Interviewer: How does a binder grip a patch where a tryptophan and a charged glutamate lie beside small aliphatic side chains? That is the problem on DNA-directed RNA polymerase subunit Rpo11 from Candidatus Aenigmatarchaeota archaeon.

The target sequence is: MNVKVLEDKKEKLLLEFEDETETITNLLATQIWNEKGEAAAVRDHPFIENPKLVVIGRNPKRLLTKASTALEEQCDEFKEKFRRALEK

The starting nanobody is: QVQLQESGGGLVQPGGSLRLSCAASGTGSLSEIVGWYRQAPGKERELVASILNEDQTRYAESVEGRFTISRDNVKNTLYLQMNSLKPEDTAMYYCRDRMTESWGQGTQVTVSS

Backbone model:
């Protein structure tokens, strides 16, 4: 995964993700809305262009960091619940 | 460039309802992220609601449960259904396209006895 910064403005961040599908941009966008931010996964031509993520808010970098941390926590929660389910 | 025009404002009694519309025209359409903002006299513009799609919306705490944002991409129109209106909702209401940073000219909503 390579991440390029295409725009870095006070209230707007635009990223391009190389060697990725729309999965990462859709996950991040969804989580940013849960963090009370605004985001969109954008891809002008799905099989030719890399996926892009736009993040909008007072501090877009912080929103993205919070969203990434929340996704990591969700993965940790799944591992623990899965382990408990195997114990019955 | 997208041009935005709000409509549907007016005078209404407390407890009443209004539906605002924002039509996009010109050389573009509504973008992925669009929303409603309002400005009461002597106050700053504040977010009322924003929308990406039917599952991803955001509301100001003061309007949650009373207002519903929606969009129709075929008609290229953004809506705000405002129910249970209070005097505190009195403001000029603006639509905004967050991708192009375009604003409409506004529509006045006045809620008074």

Designer: It has to cover nonpolar surface while giving polar groups partners in place of water. All structures and binding effects here are inferred by computation, not observed. Numbering runs sequentially along each chain, without an antibody scheme.

Interviewer: Each step edits the parent sequence, the best binder so far. What happens with Ile33 to Leu, in CDR1?

Designer: Computed binding goes down sharply, so Ile33 stays. It rests against the target's Glu38, Ala39 and Ala40, whereas the leucine variant cannot be placed reliably. The two side chains are equal in size, which suggests that branching matters against this strand.

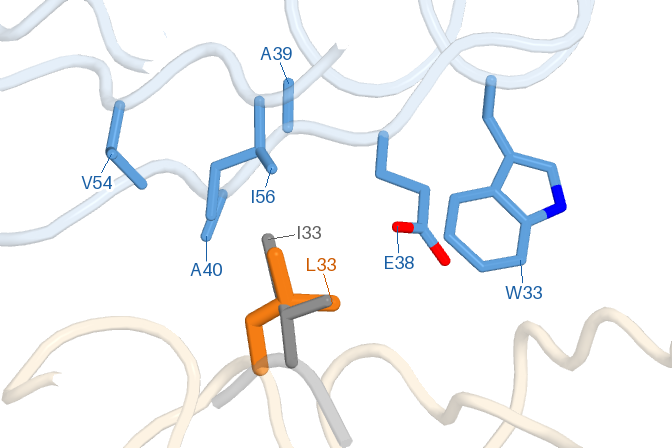
Binder Ile33 to Leu near target Glu38, Ala39 and Ala40, with the old side chain gray, the new one orange and target residues blue. Only one of the repeated predictions is pictured each time, with dashes for its possible hydrogen bonds; the text follows the consensus of the predictions, so the two can differ.

Interviewer: And Ile33 to Lys, with Ser50 to Lys in CDR2?

Designer: The pair scores far below the parent sequence. Ser50 normally hydrogen-bonds to the target's Glu38, and although lysine could pair with that acid, no dependable binding arrangement emerges. Long, charged side chains may not fit here, but neither edit can be blamed separately.

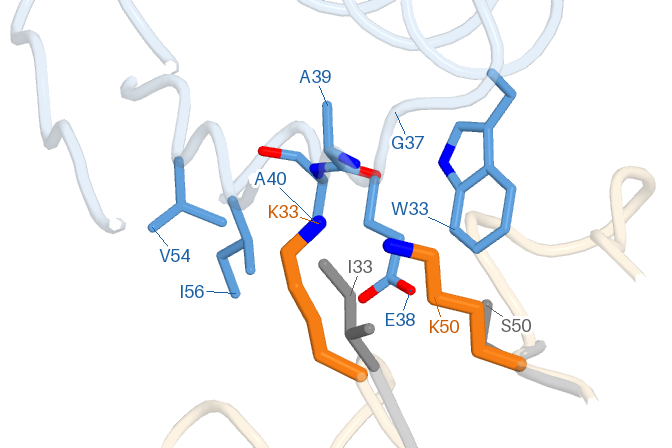
Binder Ile33 to Lys and Ser50 to Lys, overlaid on the earlier pose near target Trp33, Glu38 and Ala40.

Interviewer: What about Glu32 to Leu in CDR1 and Asp55 to Gly in CDR2?

Designer: That is inferior by the score and is dropped. Leucine touches the target's Ala40 just as glutamate does, and position 55 has no lasting target contact either way. The contacts don't explain the loss.

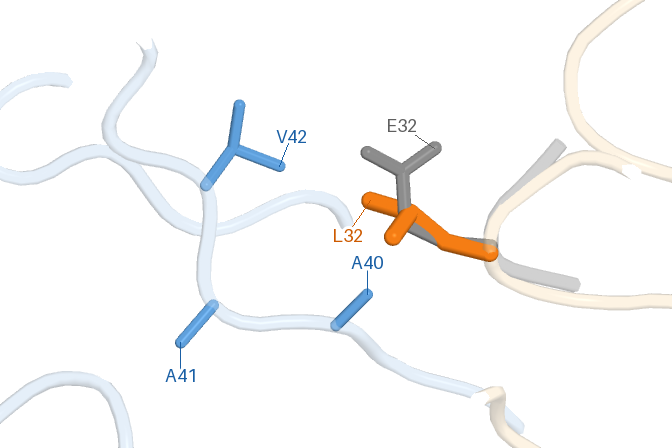
Binder Glu32 to Leu beside target Ala40, Ala41 and Val42.

Interviewer: How does Ser50 to Trp fare?

Designer: Computed binding goes down steeply, and serine remains. The hydroxyl that bonds to the target's Glu38 is gone, and the binder's placement becomes uncertain. An indole is probably too bulky for this spot.

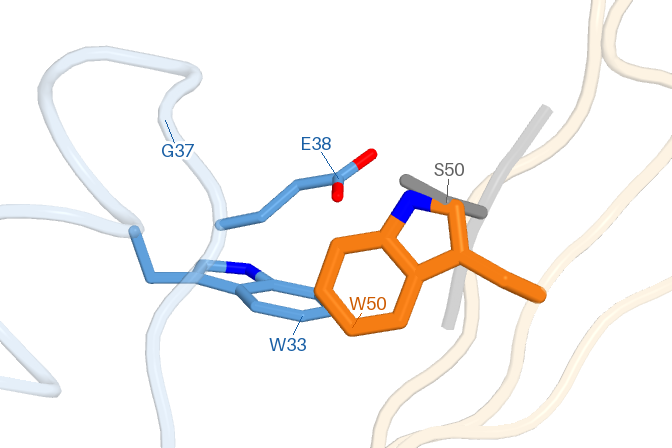
Binder Ser50 to Trp near target Trp33, Gly37 and Glu38.

Interviewer: Suppose Glu32 goes to Tyr, and Thr57 to Ser in CDR2?

Designer: This scores above the parent sequence and replaces it. Tyr32 keeps the contact with the target's Ala40, extends to Val42 and hydrogen-bonds to Asp44. Position 57 only grazes the target's Trp33, before and after. Elsewhere, the binder's Arg98 and Glu101 engage the target's Lys12, while Arg98 loses its salt bridge to the target's Glu38. A ring with a polar tip plausibly suits this nonpolar stretch ending in an acid, though the step doesn't isolate it.

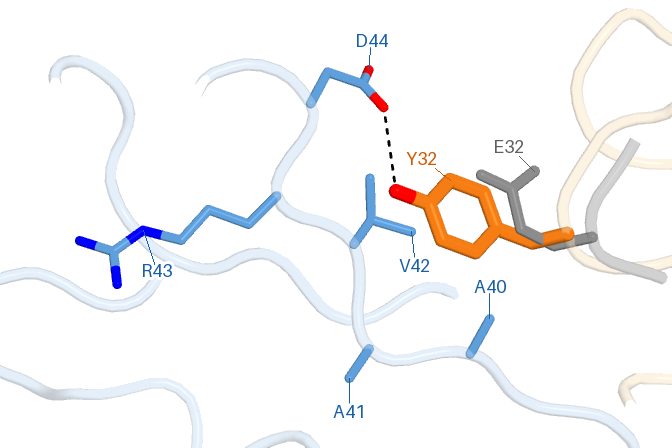
Binder Glu32 to Tyr alongside target Ala40, Val42, Arg43 and Asp44.

Interviewer: What follows from Gln56 to Asn and Arg58 to Asn, both in CDR2?

Designer: Computed binding goes up, and both edits carry forward. Position 56 gives up a hydrogen bond to the target's Thr30 but stays against Trp33 on the same helix. Position 58 still touches the target's Trp33 and Lys36, moves its hydrogen bond from the backbone of Lys36 to that of Gly37, and loses its salt bridge to Glu38.

The binder's Arg98 regains that bridge as the links to the target's Lys12 disappear, and the binder's Ile33 and Ser50 now meet the tryptophan. Shorter side chains may let the surfaces settle closer.

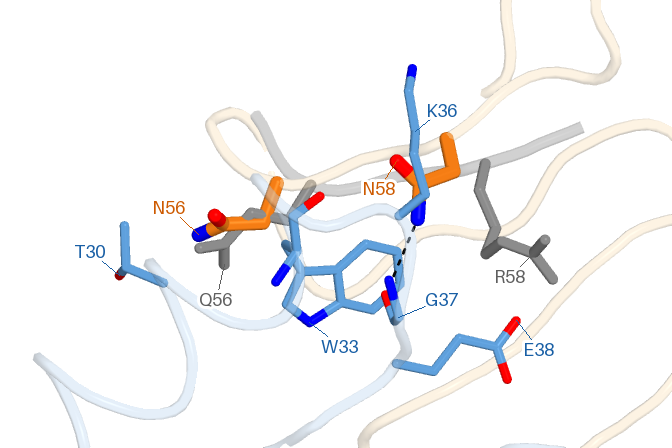
Binder Gln56 to Asn and Arg58 to Asn near target Thr30, Trp33, Lys36, Gly37 and Glu38.

Interviewer: What does Ile33 to Ala do?

Designer: It is far inferior by the score, so isoleucine is retained. Ile33 spans the target's Trp33 and Glu38 through Ala40, while alanine yields no trustworthy complex. A methyl group likely leaves too much of that space empty.

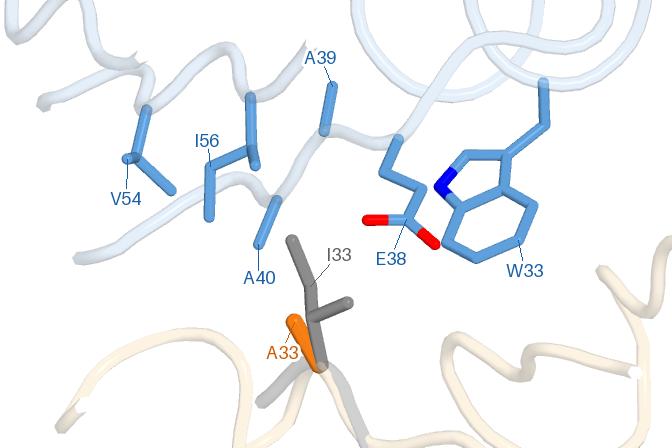
Binder Ile33 to Ala, overlaid on the earlier pose near target Trp33, Glu38, Ala39 and Ala40.

Interviewer: And Ile51 to Val, in CDR2?

Designer: It scores about level, and the parent sequence stands. Either residue merely brushes the target's Trp33, so the interface seems to have little at stake.

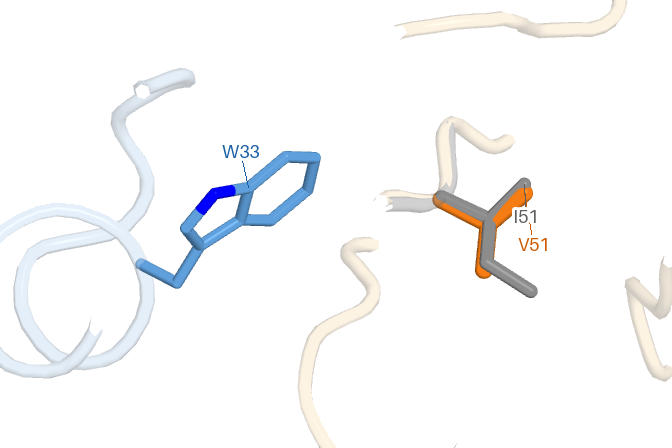
Binder Ile51 to Val with target Trp33.

Interviewer: How about Tyr32 to Leu, with Leu52 to Asn in CDR2?

Designer: Computed binding is essentially unchanged, and the pair is not adopted. Leu32 covers the target's Ala40 and Val42, as tyrosine does. Position 52 stays on the target's Trp33 but trades contact with Ala40 for a hydrogen bond to the backbone of Ala39. The edits could both be neutral, or they could cancel.

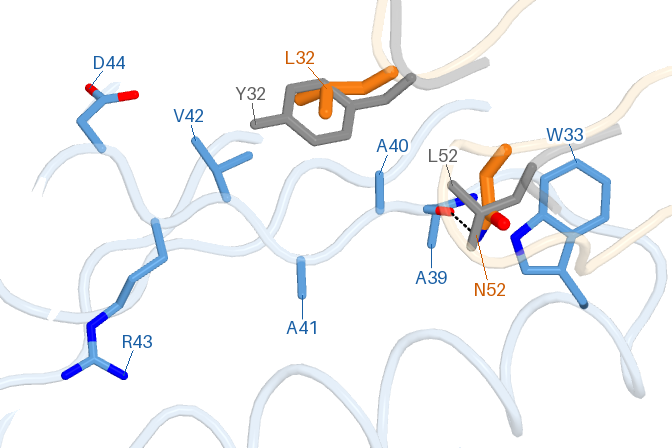
Binder Tyr32 to Leu and Leu52 to Asn near target Trp33, Ala39, Ala40 and Val42.

Interviewer: Then Leu52 to Asn alone?

Designer: It is superior by the score and becomes the parent sequence. Asn52 again bonds to the backbone of the target's Ala39, and a small amide plausibly satisfies a polar group on that strand as leucine cannot. The binder's Asn58 also shifts its hydrogen bond to the backbone of the target's Trp33. Comparison with the previous step implies that Tyr32 to Leu offsets this gain.

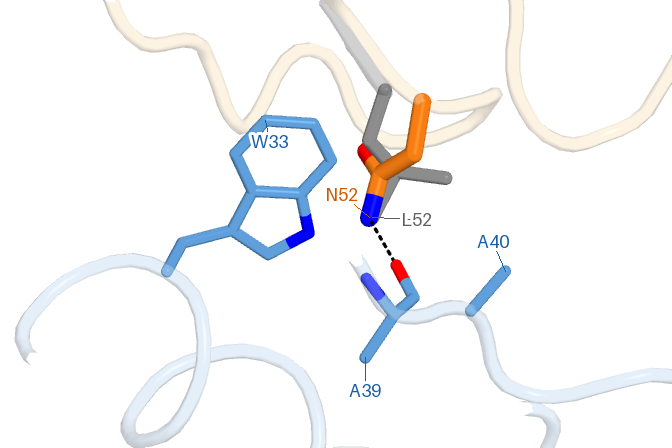
Binder Leu52 to Asn beside target Trp33, Ala39 and Ala40.

Interviewer: What of Tyr32 to Leu together with Met99 to Leu in CDR3?

Designer: That scores below the parent sequence and is set aside. Tyr32 at this stage hydrogen-bonds to the target's Asp44 and the backbone of Arg43, which a leucine side chain cannot do. Leu99 keeps methionine's contact with the target's Val54 and adds Ile56, which the binder's Arg98 stops touching. The missing hydroxyl is a reasonable suspect, but either edit may contribute.

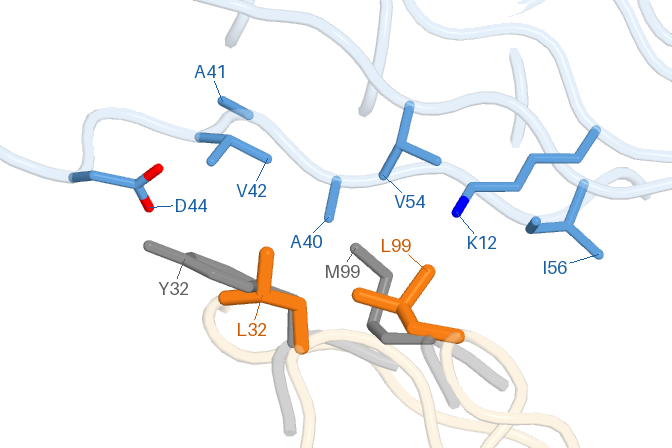
Binder Tyr32 to Leu and Met99 to Leu near target Val42, Asp44, Val54 and Ile56.

Interviewer: And Ser50 to Lys plus Ser57 to Asp?

Designer: Computed binding goes down, so both serines stay. Lys50 forms a salt bridge with the target's Glu38 in place of serine's hydrogen bond, but the binder's Asn58 loses its bond to the backbone of the target's Trp33. Position 57 remains peripheral. Perhaps the charge pair doesn't repay the cost of housing a longer side chain.

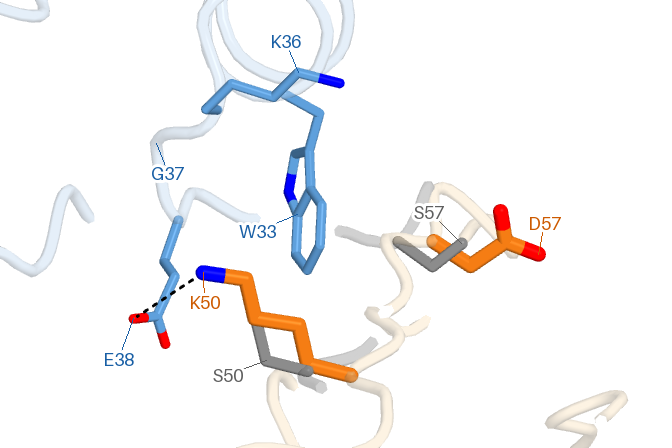
Binder Ser50 to Lys and Ser57 to Asp near target Trp33 and Glu38.

Interviewer: Where do Asn53 to Tyr and Glu54 to Trp, in CDR2, lead?

Designer: The variant is inferior by the score and isn't kept. Trp54 reaches the target's Ala41, where glutamate has no stable partner, but Tyr53 loses asparagine's faint touch on the target's Ala40 and Ala41. The binder's Tyr32 also loses its bond to the target's Asp44, which may outweigh the added packing.

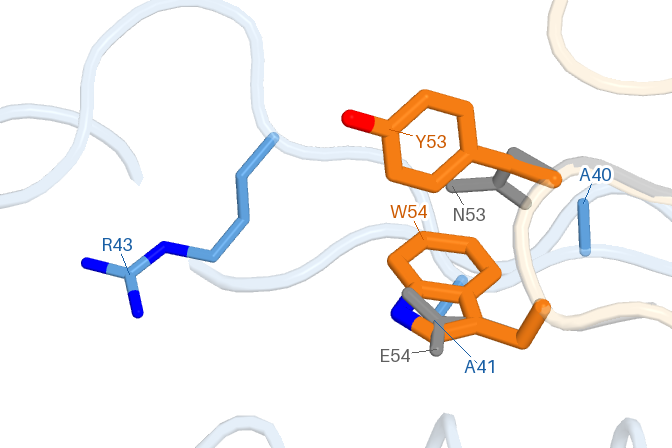
Binder Asn53 to Tyr and Glu54 to Trp near target Ala40, Ala41 and Arg43.

Interviewer: What about Ser50 to Arg with Asn56 to Ser?

Designer: It scores far below the parent sequence, which holds. Arg50 makes a salt bridge to the target's Glu38 and bonds to the backbone of Lys36, while position 56 still lies against Trp33. Yet the binder's Asn58 switches its hydrogen bond from the target's Trp33 back to Gly37. Crowding is possible, though the contacts don't account for so large a drop.

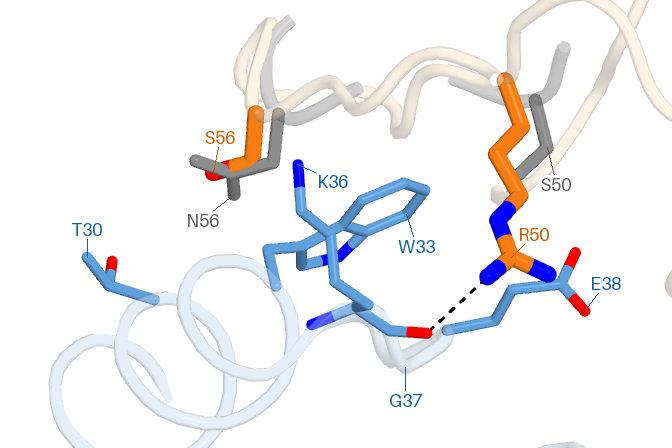
Binder Ser50 to Arg and Asn56 to Ser near target Trp33, Lys36 and Glu38.

Interviewer: And Ser50 to Asp, again with Asn56 to Ser?

Designer: Computed binding goes down heavily, and this pair is discarded too. Both positions lose their hold on the target's Trp33, and the bond to Glu38 vanishes. Repulsion between the new aspartate and that glutamate is a likely contributor.

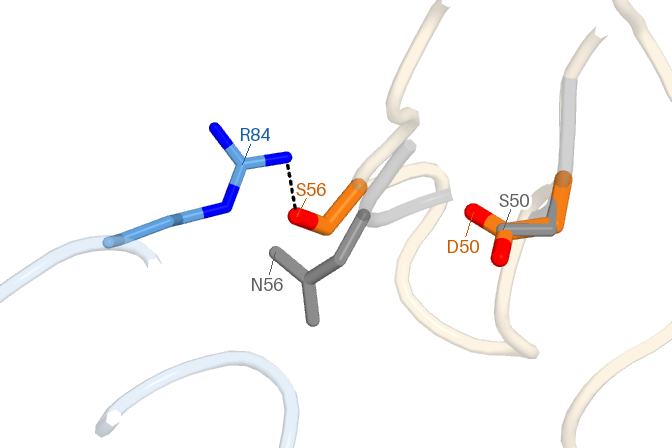
Binder Ser50 to Asp and Asn56 to Ser, with the earlier binder overlaid on the new pose and target Arg84 drawn.

Interviewer: How does Ile51 to Val behave in the present parent sequence?

Designer: It is again about equal by the score, and Ile51 stays. Both residues only skim the target's Trp33, and an added contact between the binder's Asn58 and the target's Lys36 brings no evident benefit.

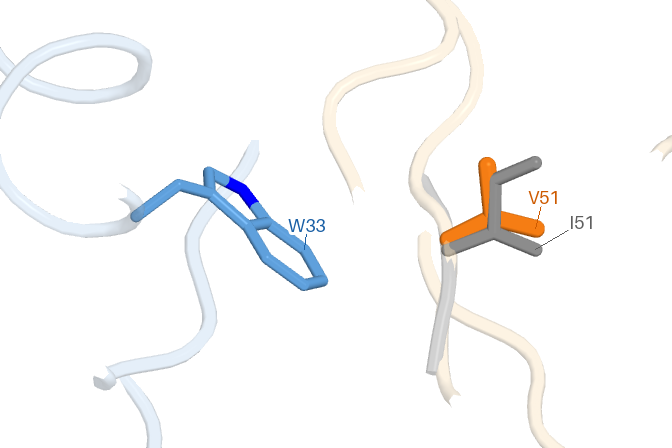
Binder Ile51 to Val near target Trp33.

Interviewer: What comes of Ile33 to Met and Ser50 to Ala?

Designer: The result is greatly inferior by the score, so neither is kept. Met33 retains isoleucine's contacts and also reaches the target's Val54 and Ile56. Ala50 still touches the target's Trp33 and Glu38 but has no hydroxyl to offer. Covering a carboxylate without that partner may be costly, as may ordering a flexible methionine.

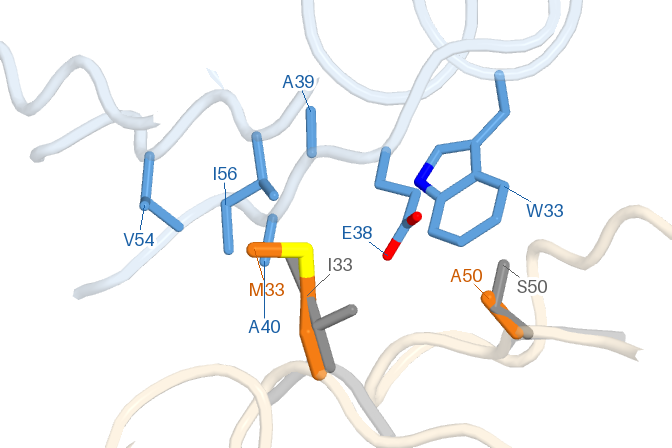
Binder Ile33 to Met and Ser50 to Ala near target Trp33, Glu38, Val54 and Ile56.

Interviewer: And Ser50 to Phe with Ser57 to Trp?

Designer: They score far below the parent sequence. Phe50 lies against the target's Trp33 and Glu38 without serine's hydrogen bond, and Trp57, for all its size, hardly meets the target. A nonpolar ring is probably a poor neighbour for the glutamate, though the two effects aren't separated.

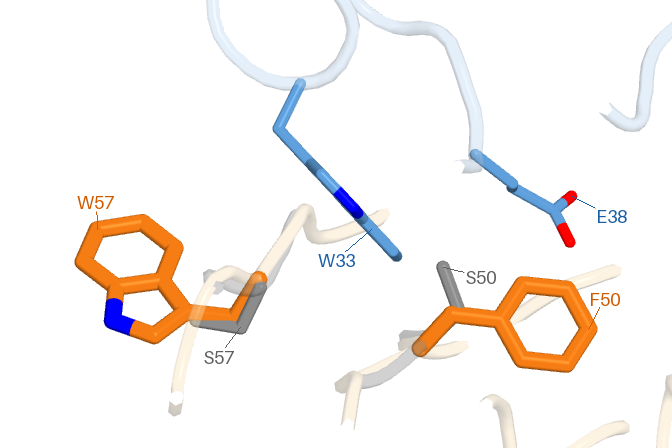
Binder Ser50 to Phe and Ser57 to Trp near target Trp33 and Glu38.

Interviewer: Which design comes out best overall?

Designer: The one carrying Glu32 to Tyr, Leu52 to Asn, Gln56 to Asn, Thr57 to Ser and Arg58 to Asn. It scores far above the start, and its interface is predicted with confidence.

Its sequence is: QVQLQESGGGLVQPGGSLRLSCAASGTGSLSYIVGWYRQAPGKERELVASINNEDNSNYAESVEGRFTISRDNVKNTLYLQMNSLKPEDTAMYYCRDRMTESWGQGTQVTVSS

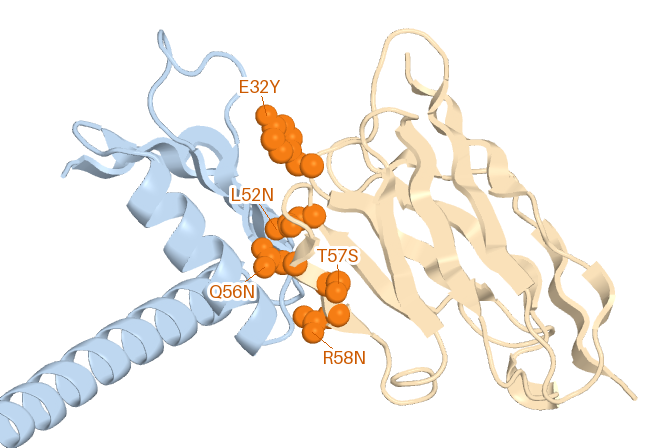
The whole final complex, with the target pale blue, the binder pale orange and side chains that differ from the start as orange spheres.

Interviewer: So what does this target want from a binder?

Designer: In CDR1, the predictions favor Ile33 against the target's strand from Glu38 to Ala40, and Tyr32, whose ring covers the target's Ala40 and Val42 while it bonds to the loop beyond. In CDR2, they favor small polar residues: Ser50 bonding to the target's Glu38, Asn52 to the backbone of the target's Ala39, and Asn56 and Asn58, supported only as a pair, around the target's Trp33. In CDR3, Arg98 supplies the countercharge to the target's Glu38 and Met99 covers the target's Val54, though neither is tested alone.

They disfavor every variant that replaces the binder's Ile33 or Ser50, so avoid reshaping the first or putting bulk, charge or a nonpolar group at the second. At this site, an extra salt bridge or wider contact does not by itself raise predicted binding.